Client: Which surface of the target does this binder cover?

Consultant: The target is a PfkB-domain carbohydrate kinase protein from Bacillota. The 64-residue minibinder lays its first strand along the target's first strand and rests its helix against a neighbouring target helix. Every structure and every effect on binding here comes from computational prediction, not measurement.

Client: The target sequence is: MKILAFGEIMMRLNPSSFKTLTQIDSLDFSFTGTGLNILAGLAENGFVTSMLTALPDNNLGRAAAANIRKLNVLDQGIHYEGNHLGIYILELGYGGRPSEVTYLDRAHSSFNE

The starting binder, our initial reference, is: FHGYDVVIFVLPVEEKPNEILVRIEVYAKKGKLVYLDEVIPAGNDEKVNEISRDVVEVAKELAN

Predicted complex (target, then binder):
């Protein structure tokens, strides 16, 4: 059974643990997307999965594509154009402090253009 | 969607500082459509995993 998903891939940046940006000098990163996570789950169940998305034609887009392949999701539906990937910084909440998201130029990403 | 048994669209509907509302549309080759509207709190990986499991089950059901 062959499954195709359409969705946005973004790069998530976050401080380690529950620290804020004002408390640290480095960030962890990962590539995220609800569609990608669904396909990864389907691939673990033995389905043939492909991601339809747009990524920048640069090393950032290539890194995102490598992450897609690492999850056993086929990359044949990826369209490469533009220079930007949506990036956000997630500061995880602790106790009564809510989590916070800061988006970096998402509107001009390859997916949204 | 030639050559695919199931097609899934994951589309942002509304984005807030602490959460995102997404629409997940699941199309099956047999012409059935199921869609889900979900609210995903920022940084809640467990909610994303839950949604993924639900969609996996929907996809399996529509493929039969």
């Amino acid at each position: 059974m062959k499954i195709l998903a359409f969705g946005e891939i973004m790069m998530r940046l976050n401080p380690s643990s529950f620290k804020t940006l004002t408390q640290i000098d480095s960030l962890d990163f990962s590539f995220t997307g609800t569609g990608l996570n669904i396909l990864a789950g389907l691939a673990e169940n033995g389905f043939v999965t492909s991601m339809l998305t747009a990524l920048p034609d640069n090393n950032l887009g290539r890194a995102a594509a490598a992450n897609i392949r690492k999850l056993n999701v086929l990359d044949q539906g990826i369209h490469y154009e533009g220079n930007h990937l949506g990036i956000y910084i997630l500061e995880l909440g602790y106790g009564g402090r809510p989590s916070e998201v800061t988006y970096l130029d998402r509107a001009h990403s390859s997916f949204n253009e | 969607f030639h050559g695919y048994d199931v097609v899934i669209f994951v589309l942002p509907v509304e984005e807030k500082p602490n959460e995102i509302l997404v629409r997940i549309e699941v199309y099956a080759k047999k012409g059935k459509l199921v869609y889900l509207d979900e609210v995903i709190p920022a940084g809640n990986d467990e909610k994303v995993n839950e949604i993924s499991r639900d969609v996996v089950e929907v996809a399996k059901e529509l493929a039969n």

What does phenylalanine in place of the binder's Val56 do to binding?

Consultant: It is predicted to be essentially unchanged. Val56, on the binder's helix, rests against target Leu42. The ring also reaches target Asn45 and Phe47, and binder Phe1 picks up target Leu52, but binder Lys60 loses Phe47. The gains and the loss may offset each other.

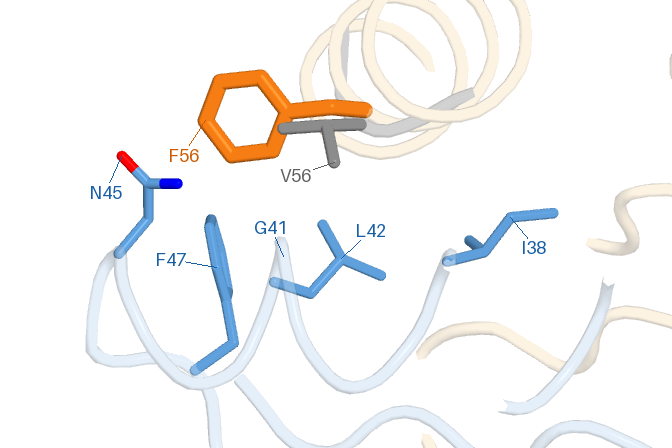
Phenylalanine in place of Val56 near target Leu42, Asn45 and Phe47, with the old side chain gray, the new one orange and target residues blue. Throughout, dashed lines are the polar contacts of just the one model drawn; some don't hold up in repeat predictions, and the text doesn't count them.

Client: Say we put aspartate in place of Gly3. Gain, loss, or no real change?

Consultant: No real change is predicted. This binder loop position only grazes target Lys2 either way, so the added negative charge forms no salt bridge. Binder Phe1 again meets target Leu52, with no evident benefit.

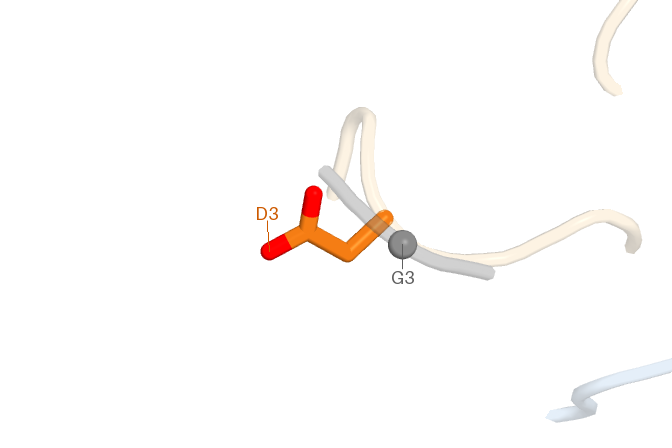
Aspartate in place of Gly3, with no target residue near enough to draw.

Client: With phenylalanine in place of Tyr4, would the binder lose grip?

Consultant: No, its modelled grip stays about the same. Either ring in this loop lies against target Lys2, Ile3 and Leu4, so the hydroxyl seems dispensable. Phenylalanine adds target Ser50, and binder Val56 reaches target Gly41, too little to matter. We keep tyrosine.

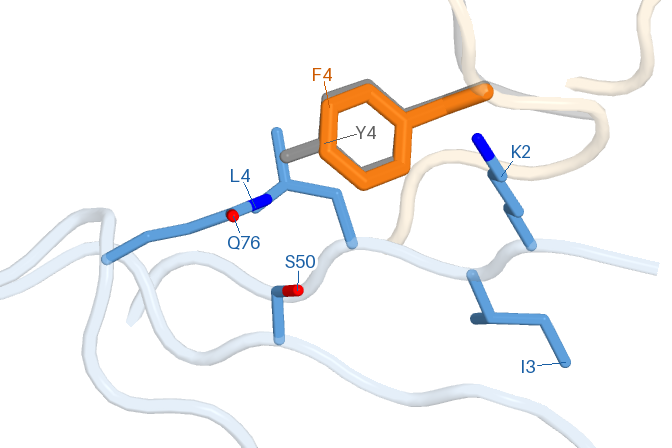
Phenylalanine in place of Tyr4, beside target Lys2, Ile3, Leu4 and Ser50.

Client: I wonder whether glutamate in place of Gly3, isoleucine in place of Val7 and isoleucine in place of Val48 together make a weaker binder.

Consultant: Not weaker, just about equivalent in the prediction. Glu3 still only brushes target Lys2. On the binder's first strand, Ile7 makes less contact with target Leu4 than valine does, while on the helix Ile48 meets target Asn37 as before. The larger side chains find no new partners, and the reference stands.

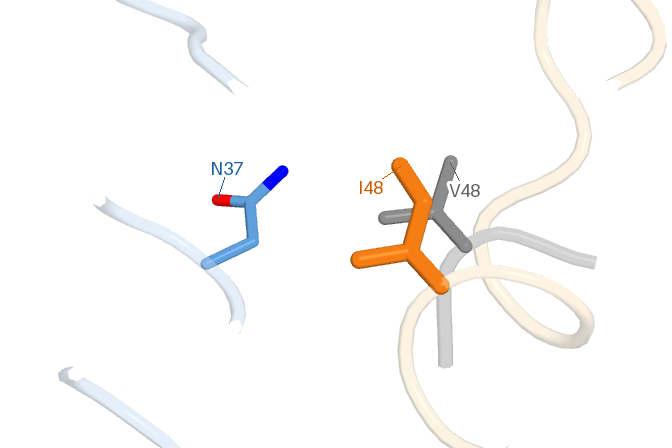
Isoleucine in place of Val48, next to target Asn37.

Client: Is valine in place of Ala59 an upgrade?

Consultant: Yes, a predicted upgrade. Alanine on the binder's helix scarcely reaches target Met1 and Leu42. Valine sits against Leu42 and Phe47, and nearby binder Val56 gains target Gly41. The two extra methyl groups probably fill a hydrophobic gap. This variant becomes the reference.

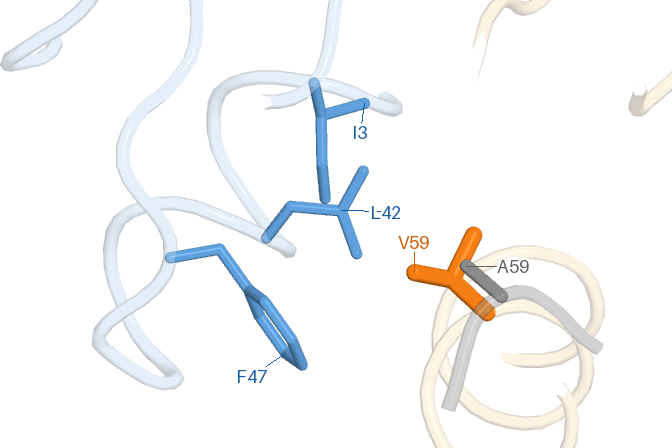
Valine in place of Ala59, among target Ile3, Leu42 and Phe47.

Client: What happens with isoleucine in place of Val7, threonine in place of Leu36 and glutamate in place of Ala63?

Consultant: Predicted binding becomes much stronger. At the end of the binder's helix, Ala63 touches target Met1, whereas glutamate also reaches Phe47, plausibly through the carbon stretch of its side chain. Position 7 only skims target Leu4 before and after, and position 36, on the third strand, has no lasting target contact.

Elsewhere, binder Ile8 gains target Ile38, binder Asn18 gains target Val101, and binder Glu15 forms a salt bridge with target Arg106, though binder Val10 loses target Gly35. The binder may be seating better overall, but no single mutation can take the credit. All three enter the reference.

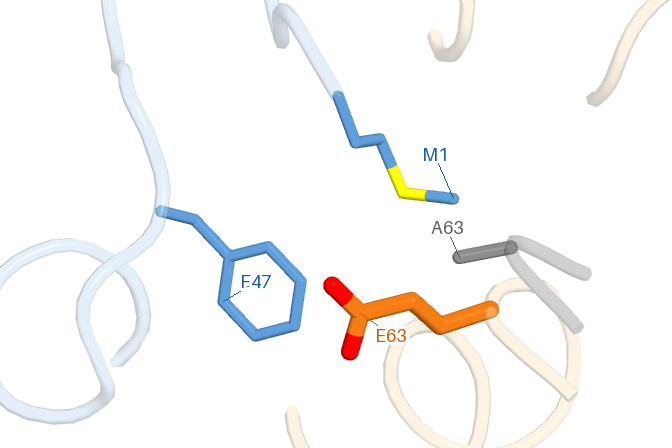
Glutamate in place of Ala63, beside target Met1 and Phe47.

Client: Say we engineer in aspartate in place of Ala28. Gain, loss, or neither?

Consultant: Neither, by prediction. Neither residue makes a stable contact with the target from this spot on the binder's second strand. Binder Ile8 slips off target Ile38, at no apparent cost, and the reference stays.

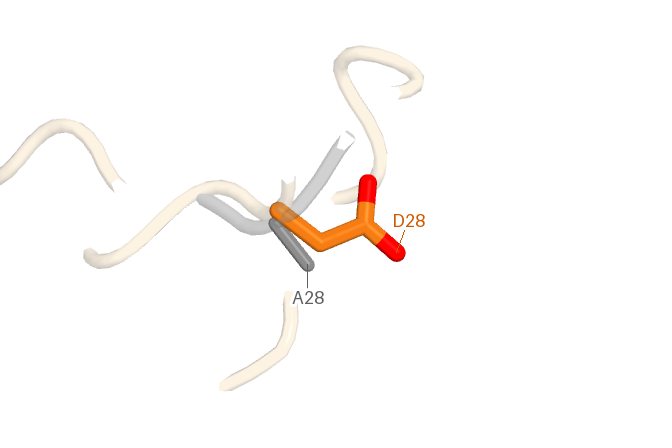
Aspartate in place of Ala28, with no target residue within drawing range.

Client: Would the grip loosen with glutamine in place of Asn18, tryptophan in place of Pro41 and arginine in place of Lys60?

Consultant: Yes, it is expected to loosen. In the binder's loops, Asn18 rests on target Val101, which glutamine only grazes, while tryptophan turns proline's faint touch on target Thr34 into contacts with Glu8, Met10, Gly33 and Tyr88. On the helix, arginine keeps target Phe47 but loses lysine's hydrogen bond and packing with Asn45.

Despite some new packing elsewhere, binder Asp45 loses its salt bridge to target Arg12, and binder Ala42 and Ile8 lose target Val101 and Ile38. Those losses may outweigh what the big ring adds, though the blame cannot be divided. We carry none forward.

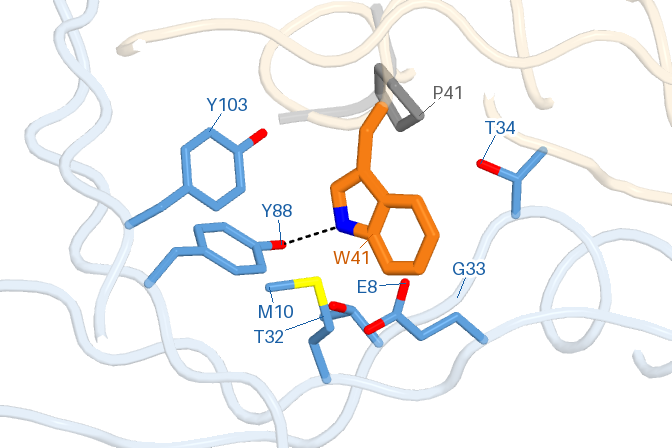
Tryptophan in place of Pro41, near target Glu8, Met10, Gly33 and Tyr88.

Client: I wonder if the binder is weaker with asparagine in place of Asp5, alanine in place of Val6 and arginine in place of Glu15.

Consultant: Yes, it is a weaker binder in the prediction. Asn5 preserves aspartate's contacts with target Met1 and Lys2. On the binder's first strand, however, Ala6 loses valine's packing on target Ile3 and its backbone hydrogen bond with Lys2. Arg15 gains a hydrogen bond to target Asn112 but replaces the salt bridge to Arg106 with two positive charges close together.

A loosened strand and charge repulsion are both plausible causes, and extra helix contacts with target Met1 and Ile3 do not compensate. The reference is kept.

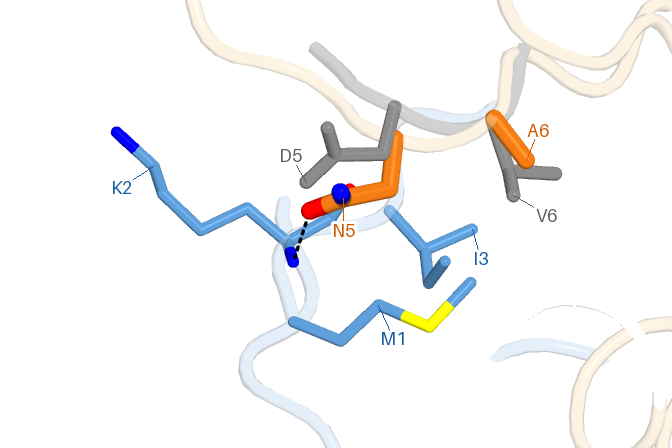
Alanine in place of Val6 and asparagine in place of Asp5, along target Met1, Lys2 and Ile3.

Client: Is isoleucine in place of Asp5 an upgrade?

Consultant: No, a large predicted downgrade. Asp5, in the loop entering the binder's first strand, lies on target Met1 and hydrogen bonds to the backbone of Lys2. Isoleucine loses all of that and merely brushes target Leu4. Binder Tyr4 takes over the backbone bond to Lys2 but stops packing on Lys2 and Leu4, and binder Ile8 leaves target Ile3.

This suggests the strand pairing slips. Asparagine retains the contacts here, so a small polar side chain may matter more than charge. Aspartate stays.

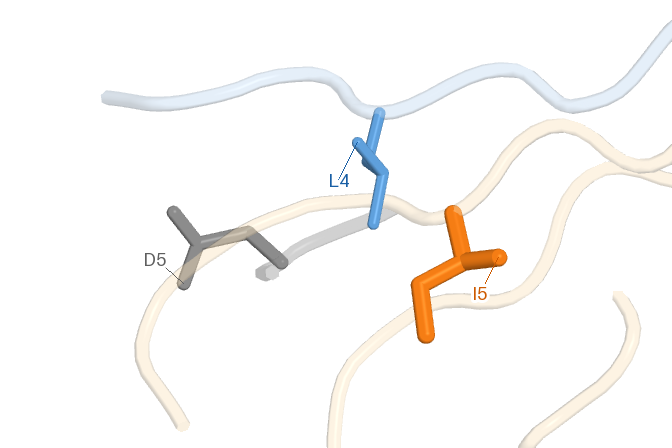
Isoleucine in place of Asp5 near target Leu4, with the old binder superimposed on the new pose.

Client: What follows from leucine in place of Pro17, leucine in place of Ser52 and serine in place of Val56?

Consultant: Computed binding becomes weaker. Binder loop position 17 hardly meets target Tyr103 either way. On the helix, Leu52 contacts target Asn37 and Ile38 but cannot make serine's hydrogen bond to Asn37. Ser56 gives up valine's snug fit against target Gly41, Leu42 and Asn45.

Binder Ile24, Asp45 and Val48 also lose target Ile38, Arg12 and Asn37, respectively. The helix probably has its polar and hydrophobic residues the wrong way round for this surface, although no mutation is isolated. All three are dropped.

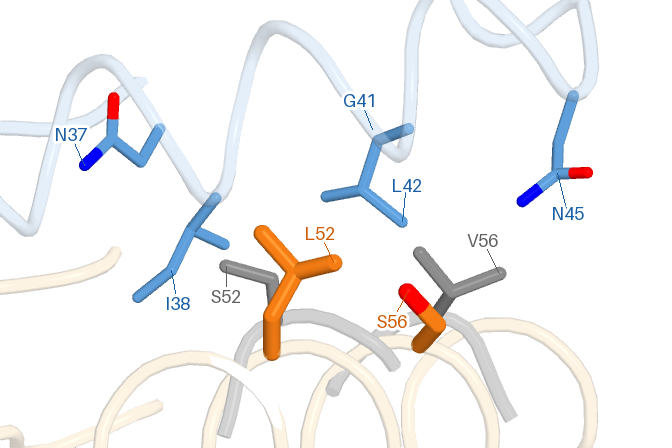
Leucine in place of Ser52 and serine in place of Val56, facing target Asn37, Ile38, Gly41, Leu42 and Asn45.

Client: Say we put leucine in place of Ile8. Gain, loss, or no real change?

Consultant: A predicted loss. Leucine keeps the binder strand's backbone bonds to target Leu4 and Phe6 and its packing on Ala5 and Ile38, but loses Ile3. Binder Asn49 and Ser52 also lose their hydrogen bonds to target Asn37. Isoleucine branches closer to the backbone, which suits strands and may help position the binder's helix too. It stays.

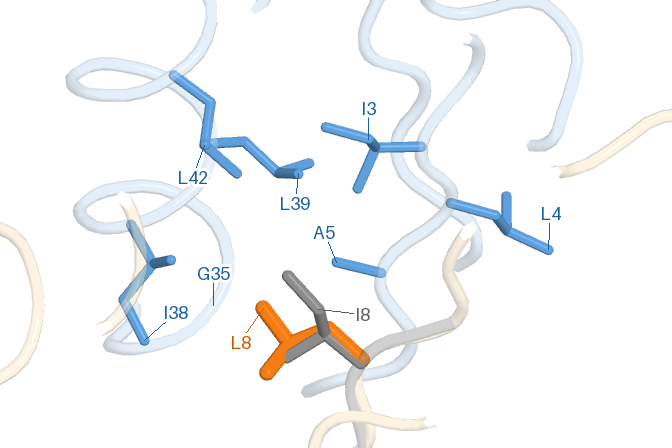
Leucine in place of Ile8, among target Ile3, Ala5 and Ile38.

Client: With serine in place of Phe1, would the binder lose grip?

Consultant: No, its modelled grip tightens. Neither residue at the binder's amino terminus holds a consistent contact with the target, so the contacts do not explain the gain. This variant is now the reference.

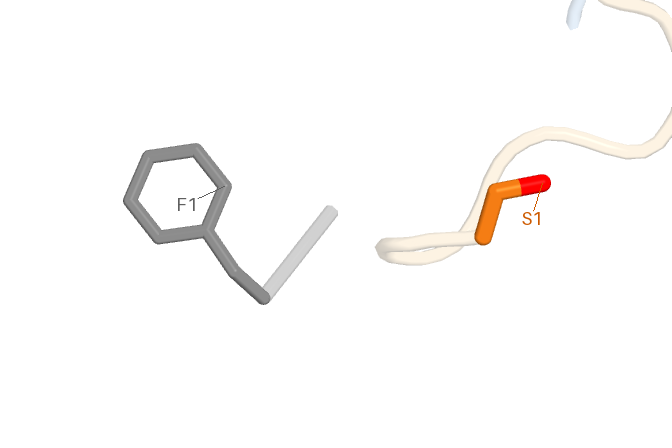
Serine in place of Phe1, with the old binder superimposed on the new pose and no target residue near enough to draw.

Client: Does glutamate in place of Asp54 make it a weaker binder?

Consultant: Not weaker, just equivalent by prediction. This position on the binder's helix does not engage the target with either residue, and the charge is conserved. We keep aspartate.

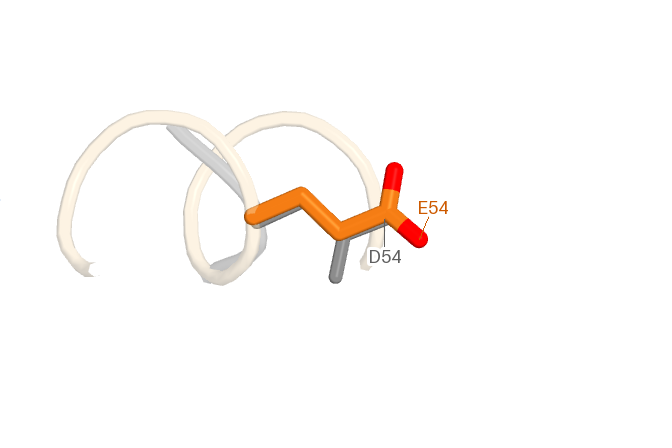
Glutamate in place of Asp54, with no target residue close enough to show.

Client: Are lysine in place of Leu11, aspartate in place of Ala28 and lysine in place of Arg53 together an upgrade?

Consultant: No, more of a predicted sidegrade. On the binder's first strand, Leu11 lies against target Phe6, and lysine gives that up. Positions 28, on the second strand, and 53, on the helix, have no regular target partner before or after. Binder Ile8 also loses target Ile38. Both contacts seem expendable in this combination, and the reference is unchanged.

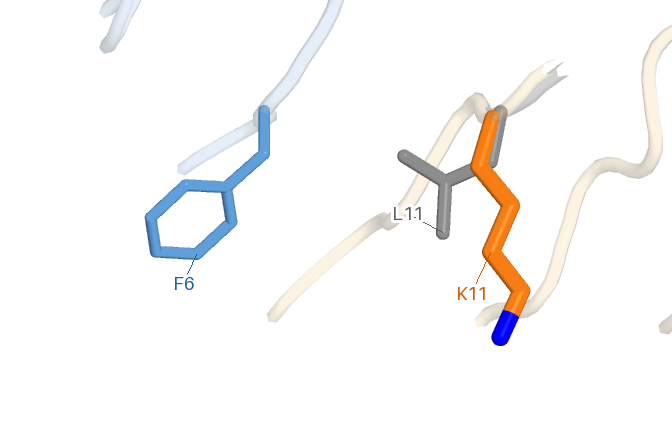
Lysine in place of Leu11, beside target Phe6.

Client: What does glutamate in place of Gly3 do on its own?

Consultant: Predicted binding is about the same. Like glycine and aspartate in this binder loop, it makes only a glancing contact with target Lys2. Binder Lys16 gains a backbone hydrogen bond to target Arg106, without a clear benefit, so glycine remains.

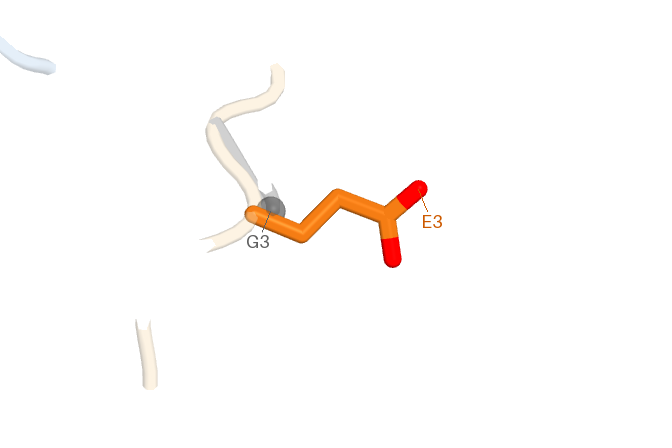
Glutamate in place of Gly3, with no target residue near enough to appear.

Client: Which design comes out best overall?

Consultant: The one with serine in place of Phe1, isoleucine in place of Val7, threonine in place of Leu36, valine in place of Ala59 and glutamate in place of Ala63. It is predicted to bind far better than the start, with a confidently modelled interface.

Its sequence is: SHGYDVIIFVLPVEEKPNEILVRIEVYAKKGKLVYTDEVIPAGNDEKVNEISRDVVEVVKELEN

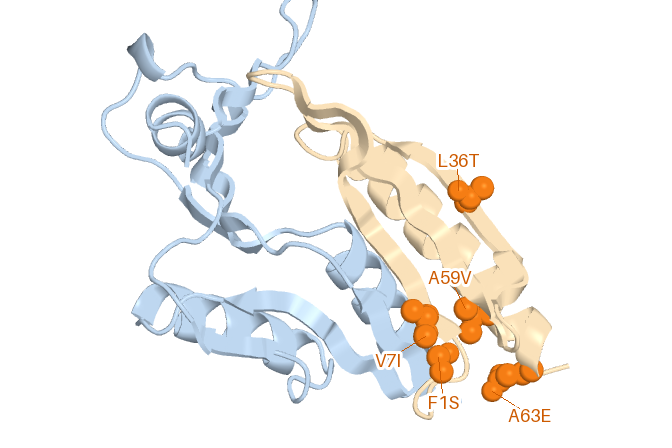
The whole final complex, with the target pale blue, the binder pale orange and side chains that differ from the start as orange spheres.

Client: So what does this target want from a binder?

Consultant: The predictions favor a well-aligned strand, with binder Asp5, Val6, Ile8 and Val10 pairing with the backbone of target Lys2, Leu4 and Phe6. They favor a small polar residue at binder position 5, a ring at 4, and valine at 6 and isoleucine at 8 to cover target Ile3.

Along the helix, they favor hydrophobic side chains at binder positions 55, 56 and 59 against target Ile38, Leu42 and Phe47, with valine preferred over alanine at 59 and Glu63 reaching target Met1 and Phe47. Polar partners surround this patch: binder Asp45 for target Arg12, binder Asn49 and Ser52 for target Asn37, and binder Lys60 for target Asn45. Serine is preferred over phenylalanine at binder position 1, while 3, 28 and 54 tolerate acidic residues.

They argue against isoleucine at binder position 5 and leucine at 8. Less certainly, since these mutations come in groups, they discourage shrinking Val6 or Val56, placing a positive charge near target Arg106, and adding bulk at the expense of existing hydrogen bonds and salt bridges.